# Fitting a minibinder to a basic helical surface

How does a small protein grip a surface where positive charges lie beside nonpolar patches? Arginine and lysine need water or polar partners, while proline rings and other oily groups tend to be buried. That is the problem posed by our target, an archaeal HTH hxlR-type domain-containing protein.

Target sequence: MLNEKCYVEDLLTYLGKKWTLPILRYLFGHNKLRFNELMKHIGEITPRSLSQRLKELIGLGIINKQQFNEIPPRVEYSLTESGRDLTNFFKGLEEWGKKWGEKTFLKTQFYRDEMLLSIKRE

Starting binder, 69 residues: QLSPATAALLDKLDAITREIGVGEDEEDNAELDAERLKVVKSDDDLDILGMYIEELIDEAEERRRARRQ

Predicted structure:
């Protein structure tokens, strides 16, 4: 009985933490990003919150961290194969937004949407 | 290996952590974040800050793991 459980509930617990979905969204839209670039794209995230979420996502095998031995050192974050498979759901969210977003969010722009710009470029 | 500028940045970050790091729980400390950001002068500095904080988080987790026995 234990291995028959769907793992979606466990995944939703991690995805529901603040900042996790924005981090994944920008990595889905870009091949790789540095820490400072994630800070800039997300905006209101603090360095500690970003570091904590990145560590958690690395531990889950959803993102990869690559360090280059430069002076100063350079670190880049990217989606793993698992993370790329996971984040395919953003395509469905964008489709929902195109169909229902204006009616739902007429008063407030809900996104600054780098993902839409990436899709527009093909 | 470390440039003088990077070494100076790390020294400032250590001093801030020693002065403002209250208790053992480093989550959601807005004062600490604000003071750390004041010494960051470039995108490269911000990347170094991220690496610094990540190392502190790793050390804290190792301490928790050791206490659980």
């Amino acid at each position: 009985m234990l291995n028959e459980k769907c793992y979606v509930e466990d995944l939703l617990t991690y995805l529901g933490k603040k900042w996790t979905l924005p981090i994944l969204r920008y990595l889905f839209g870009h091949n790789k990003l540095r820490f400072n670039e994630l800070m800039k794209h997300i905006g209101e995230i603090t360095p500690r919150s970003l570091s904590q979420r990145l560590k958690e996502l690395i531990g889950l095998g959803i993102i990869n961290k690559q360090q280059f031995n430069e002076i100063p050192p350079r670190v880049e974050y990217s989606l793993t194969e698992s993370g790329r498979d996971l984040t395919n759901f953003f395509k469905g969210l964008e489709e929902w937004g195109k169909k229902w977003g204006e009616k739902t969010f007429l008063k407030t722009q809900f996104y600054r949407d780098e993902m839409l710009l990436s899709i527009k470029r093909e | 290996q470390l440039s003088p500028a990077t070494a100076a940045l790390l020294d400032k970050l250590d001093a801030i952590t020693r002065e403002i790091g209250v208790g053992e729980d480093e989550e959601d400390n807005a004062e600490l974040d604000a003071e750390r950001l004041k010494v960051v002068k470039s995108d490269d500095d911000l990347d170094i800050l991220g690496m610094y904080i990540e190392e502190l988080i790793d050390e804290a987790e190792e301490r928790r793991r050791a206490r659980r026995q």

The structures are computed, so every binding effect here is a prediction rather than a measurement. Each round edits the best binder so far, the incumbent, which stays unless a variant beats it.

## Round 1: Asn53 and Val57

What is the effect of asparagine in place of Ile53 and valine in place of Ile57? They are expected to diminish binding. On the binder's third helix, Asn53 keeps target Arg48 but gives up Pro47 and Ser51, while Val57 only grazes target Gln52 and Lys55. The binder shifts, plausibly for want of nonpolar packing.

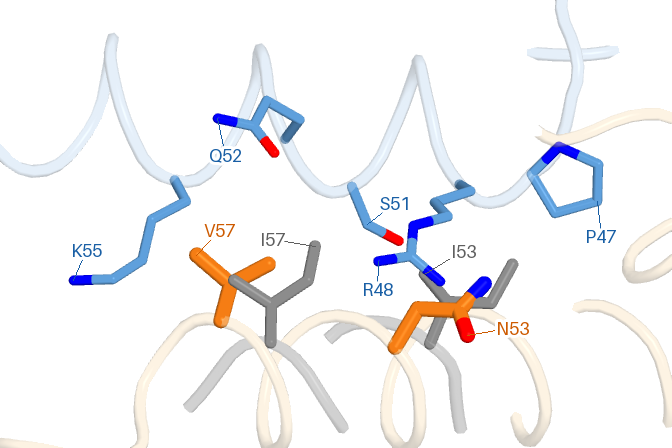
Asn53 and Val57 (orange) replace isoleucines (gray) near target Pro47, Arg48 and Gln52 (blue). Only one of the repeated predictions is pictured each time, with dashes for its possible hydrogen bonds; only those that persist from model to model count as bonds in the text.

## Round 2: Glu33, Phe49 and Val54

Does affinity improve with glutamate in place of Asp33, phenylalanine in place of Leu49 and valine in place of Glu54? No, predicted affinity drops sharply. The original residues meet target Thr46, Pro47 and Lys65, respectively. The variant cannot be placed reliably, so blame is hard to assign.

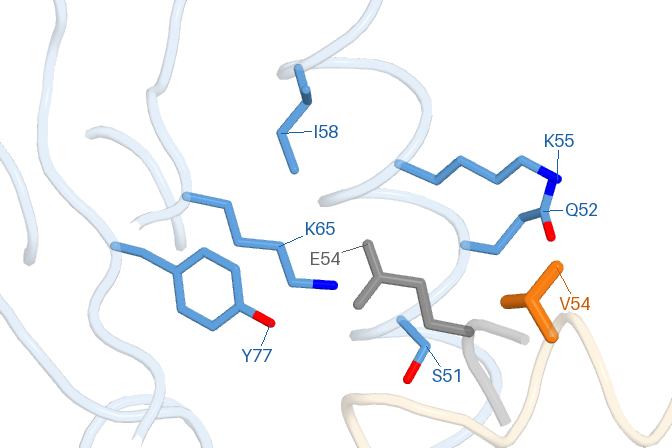
The Val54 edit, with target Ser51, Lys65 and Tyr77.

## Round 3: Tyr26, Met46 and Tyr58

What would you expect from tyrosine in place of both Glu26 and Asp58, with methionine in place of Leu46? Expect much weaker binding, with no dependable arrangement. Tyrosine cannot reproduce Asp58's salt bridge to target Lys55, though contacts with target Arg48 and Phe35 are also at stake.

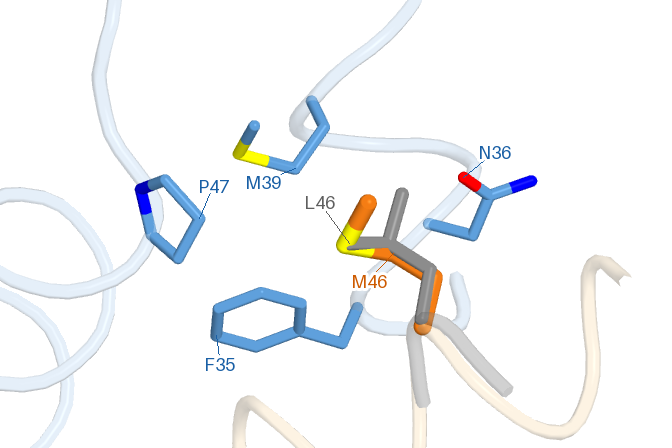
The Met46 edit, with target Phe35, Asn36 and Met39.

## Round 4: Tyr28, Glu47 and Asn58

What follows from tyrosine in place of Asp28, glutamate in place of Asp47 and asparagine in place of Asp58? Binding is expected to diminish greatly. Binder Asp47 pairs with target Arg34 and hydrogen-bonds to Asn36, including its backbone. A longer acid may spoil that geometry, but the variant's placement is too uncertain to tell.

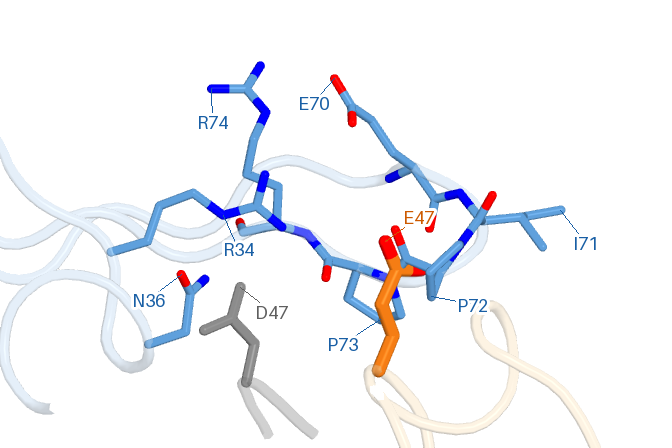
The Glu47 edit, laid onto the earlier pose, with target Arg34 and Asn36.

## Round 5: Lys37, Val46 and Gln57

Is affinity better with lysine in place of Leu37, valine in place of Leu46 and glutamine in place of Ile57? No, predicted affinity falls steeply, and no clear complex emerges. Packing residues become charged, shorter or polar; lysine seems a poor substitute for leucine against target Pro47.

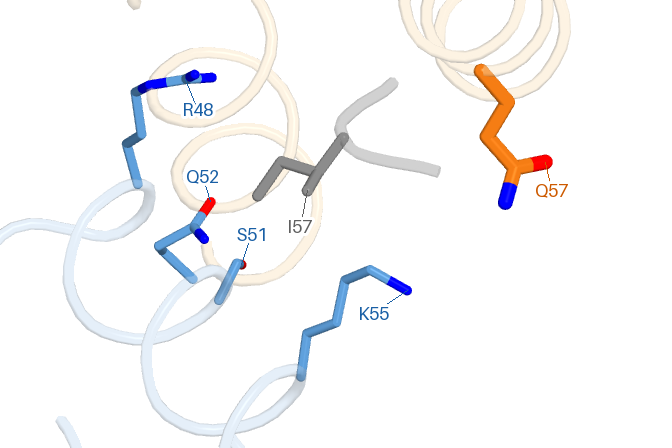
The Gln57 edit, laid onto the earlier pose, with target Ser51 and Gln52.

## Round 6: Met53 and Ala54

What should methionine in place of Ile53 and alanine in place of Glu54 do? Expect stronger binding, probably. Met53 rests against target Pro47 and Arg48, while Ala54 surrenders the salt bridge to target Lys65 and just brushes Ser51. A flexible chain beside a small one may seat the helix better, though neither edit is isolated. Both carry forward.

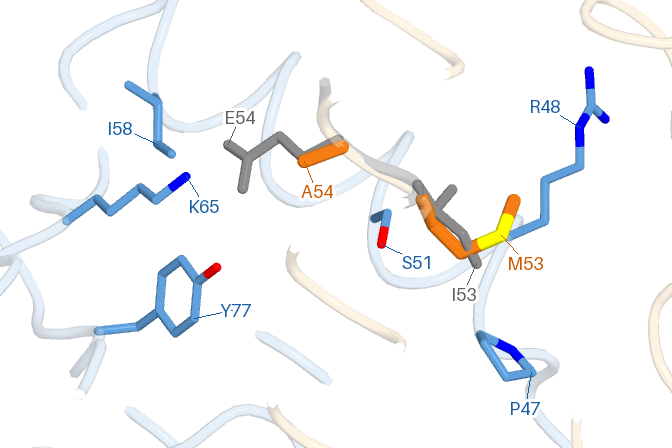
The Met53 and Ala54 edits, with target Pro47, Arg48, Ser51 and Lys65.

## Round 7: Arg26, Val48 and Leu54

How does binding respond to arginine in place of Glu26, valine in place of Ile48 and leucine in place of Ala54? It is expected to diminish greatly, leaving the binder's position unresolved. Arg26 may repel target Arg48, Val48 may fall short of target Pro72, and Leu54 may crowd the interface.

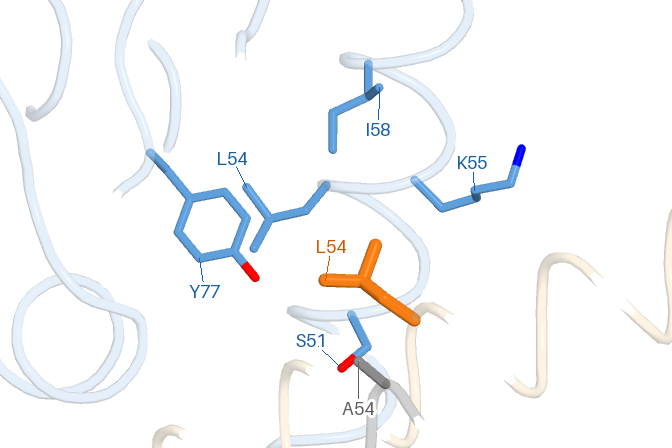
The Leu54 edit, with target Ser51, Lys55 and Tyr77.

## Round 8: His1, Glu28 and Val57

Do histidine in place of Gln1, glutamate in place of Asp28 and valine in place of Ile57 improve affinity? No, modelled affinity drops. Val57 keeps its partners, but Glu28 loses a faint touch on target Arg48 and Ser49. Backbone hydrogen bonds to target Arg48 and Ser51 disappear as other contacts form, leaving no clear cause.

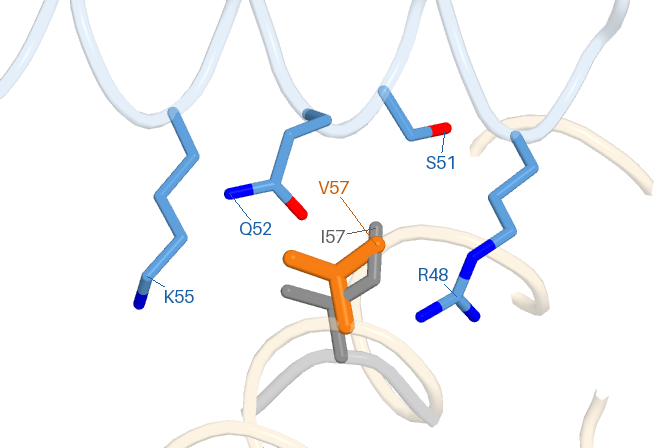
The Val57 edit, with target Ser51, Gln52 and Lys55.

## Round 9: Asp27 and Lys61

What would you expect of aspartate in place of Glu27 and lysine in place of Glu61? Expect far weaker binding, without a trustworthy structure. Binder Glu61 pairs with target Lys55, so reversing its charge plausibly turns attraction into repulsion.

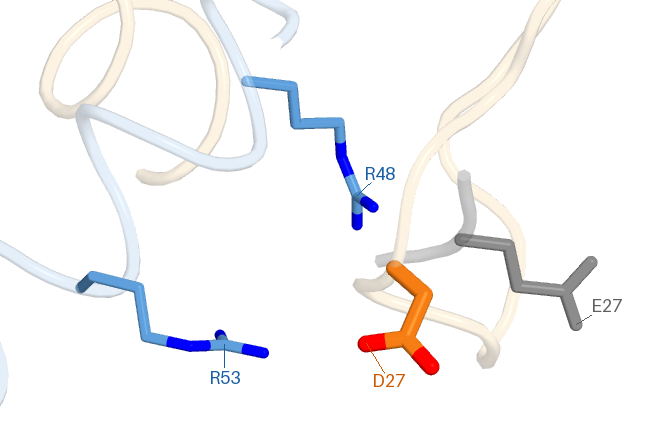
The Asp27 edit, laid onto the earlier pose, with target Arg48 and Arg53.

## Round 10: Glu25 and Gly43

What comes of glutamate in place of Asp25 and glycine in place of Asp43? Binding is expected to diminish severely, and the docking becomes uncertain. Glycine removes the acid that pairs with target Lys40 and may loosen the binder's third helix. Asp25's backbone hydrogen bond to target Arg48 could also suffer.

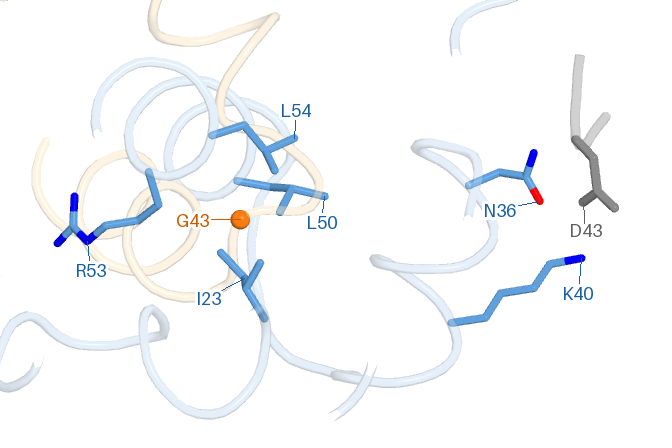
The Gly43 edit, laid onto the earlier pose, with target Asn36 and Lys40.

## Round 11: Lys1 and Glu43

Does affinity rise with lysine in place of Gln1 and glutamate in place of Asp43? No, predicted affinity drops. Glu43 still touches target Asn36 but loses the Lys40 salt bridge, and binder Ile48 leaves target Pro72. Lys1 remains peripheral, suggesting that the acid's length matters.

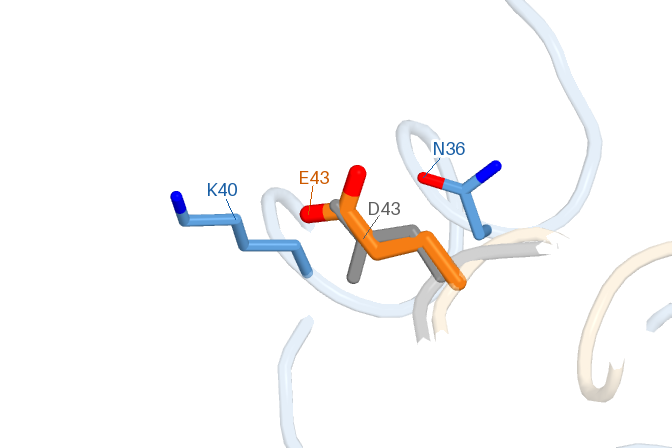
The Glu43 edit, with target Asn36 and Lys40.

## Round 12: Glu44 and Ile53

What would glutamate in place of Asp44 and isoleucine in place of Met53 bring? Expect roughly unchanged binding. Glu44 trades a salt bridge with target Arg34 for contact with Pro72, while Ile53 regains target Ser51. The effects may be small or may cancel, and the incumbent stays.

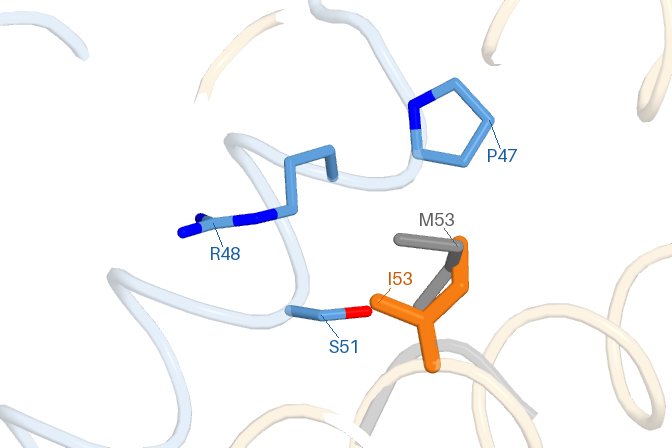
The Ile53 edit, with target Pro47, Arg48 and Ser51.

## Round 13: His1, Pro22 and Asp61

What is the effect of histidine in place of Gln1, proline in place of Val22 and aspartate in place of Glu61? They are expected to enhance binding. Asp61 retains the bridge to target Lys55, His1 grazes target Ile71, and Pro22 has no lasting target contact. These contacts do not explain the gain, though proline might stiffen its loop. All three carry forward.

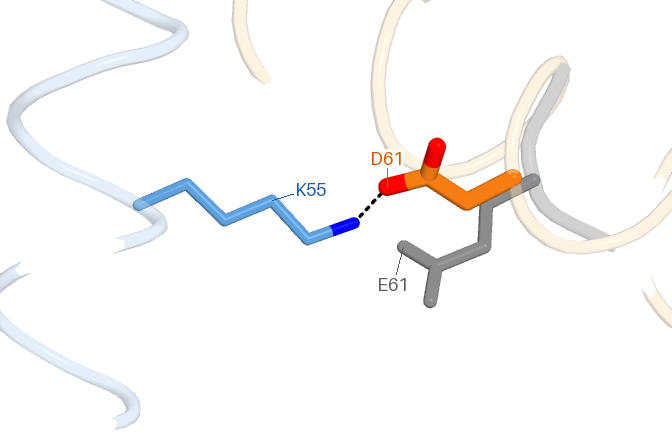
The Asp61 edit, with target Lys55.

## Round 14: Arg31, Met46 and Lys64

Do arginine in place of Glu31, methionine in place of Leu46 and lysine in place of Arg64 improve affinity? Yes, predicted affinity improves, and all three join the incumbent. Met46 covers target Phe35, Asn36 and Met39 as leucine does, and the others make no steady contact, so the cause is unclear. Met46 also appears in round 3: a losing combination need not condemn each member.

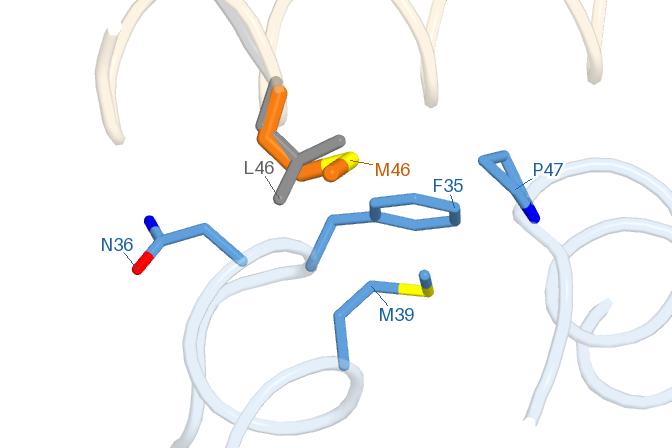
The Met46 edit, with target Phe35, Asn36 and Met39.

## Round 15: Val37 and Lys49

What do you anticipate from valine in place of Leu37 and lysine in place of Leu49? Expect much weaker binding, with no settled orientation. Both leucines lie against target Pro47, and shortening one while charging the other probably spoils the ring's nonpolar cover.

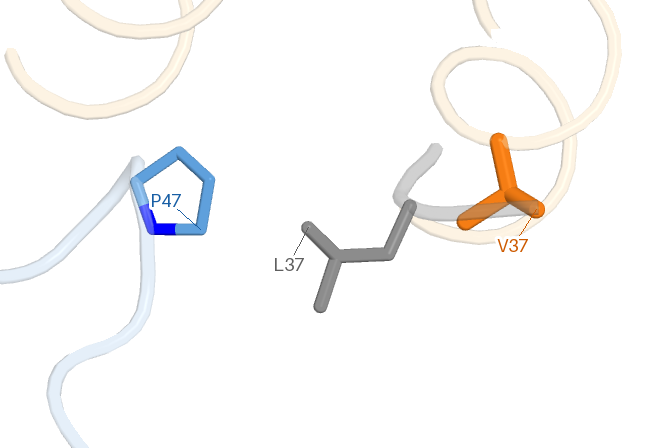
The Val37 edit, laid onto the earlier pose, with target Pro47.

## Round 16: Val6 and Ser46

How do valine in place of Thr6 and serine in place of Met46 affect binding? They are expected to diminish it greatly, and no convincing fit appears. Thr6 only skims target Pro72, so the likelier cause is serine being too small and polar for target Phe35 and Met39.

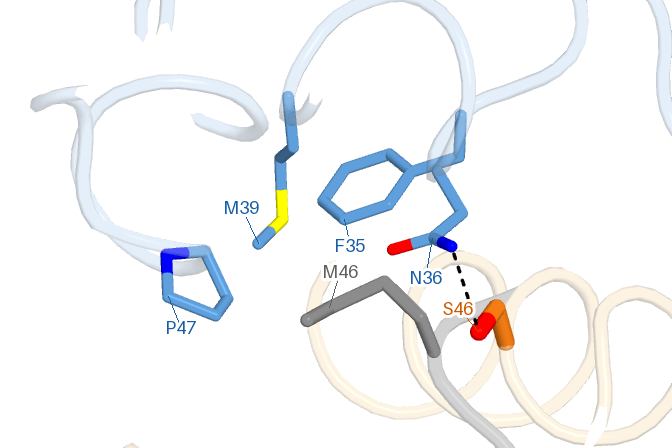
The Ser46 edit, with target Phe35, Asn36 and Met39.

## Round 17: Val17, Val53 and Val57

Does valine in place of Thr17, Met53 and Ile57 improve affinity? No, computed affinity drops sharply. Val17 stays off the interface and Val53 keeps target Pro47 and Arg48, but Val57 moves from target Ser51 and Gln52 to Arg48. Binder Asp33 loses its salt bridge to that arginine. Valine's short reach and modest helix preference may both contribute.

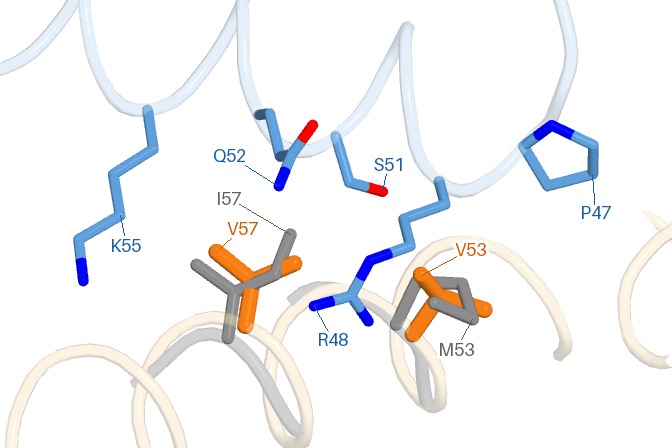
The Val53 and Val57 edits, with target Pro47, Arg48, Ser51 and Gln52.

## Round 18: Met48 and Arg49

What would you expect from methionine in place of Ile48 and arginine in place of Leu49? Expect far weaker binding. The incumbent's residues cover target Pro72 and Pro47, respectively. Charge beside Pro47 is again a suspect, but there is no reliable complex to confirm it.

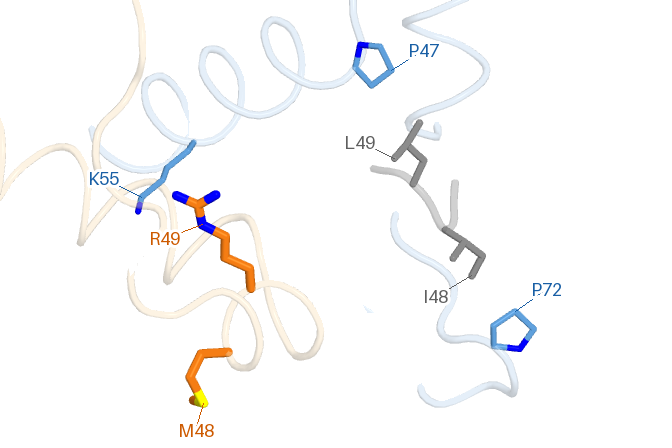
The Met48 and Arg49 edits, laid onto the earlier pose, with target Pro47 and Pro72.

## What this target wants

The best design comes from round 14 and is predicted to bind far better than the start. It carries His1, Pro22, Arg31, Met46, Met53, Ala54, Asp61 and Lys64.

Final sequence: HLSPATAALLDKLDAITREIGPGEDEEDNARLDAERLKVVKSDDDMDILGMYMAELIDEADERKRARRQ

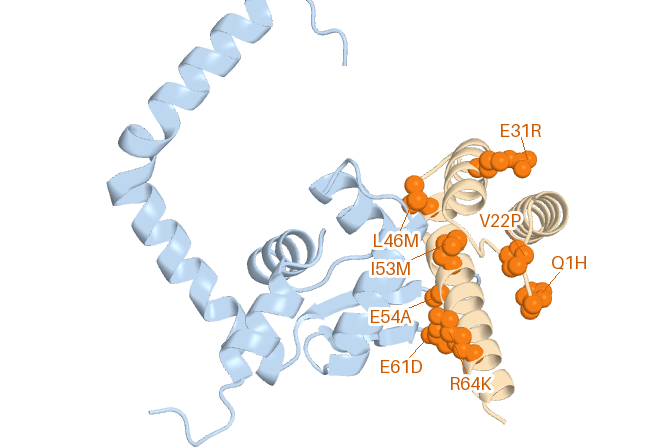
The final complex, with the target pale blue, the binder pale orange and side chains that differ from the start as orange spheres.

The predictions favor an interface carried mainly by the binder's third helix, with sizeable nonpolar side chains at its center. Met46 covers target Phe35 and Met39, while binder Leu37, Leu49 and Met53 surround target Pro47. Binder Ile48 and Met51 meet target Pro72, Pro73 and Val75, and binder Ile57 lies along target Ser51 and Gln52. Alanine suffices at binder position 54.

Around that center, they favor acids facing the target's bases: binder Asp33 for Arg48, Asp43 for Lys40, Asp44 and Asp47 for Arg34, and Asp58 and Asp61 for Lys55. Binder Asp47 also hydrogen-bonds to target Asn36.

They disfavor positive charge at binder positions 37, 49 and 61, small residues at 46, valine at 57, and replacing the aspartates at 43, 47 and 58. Because every round combines edits, each of these preferences remains an inference.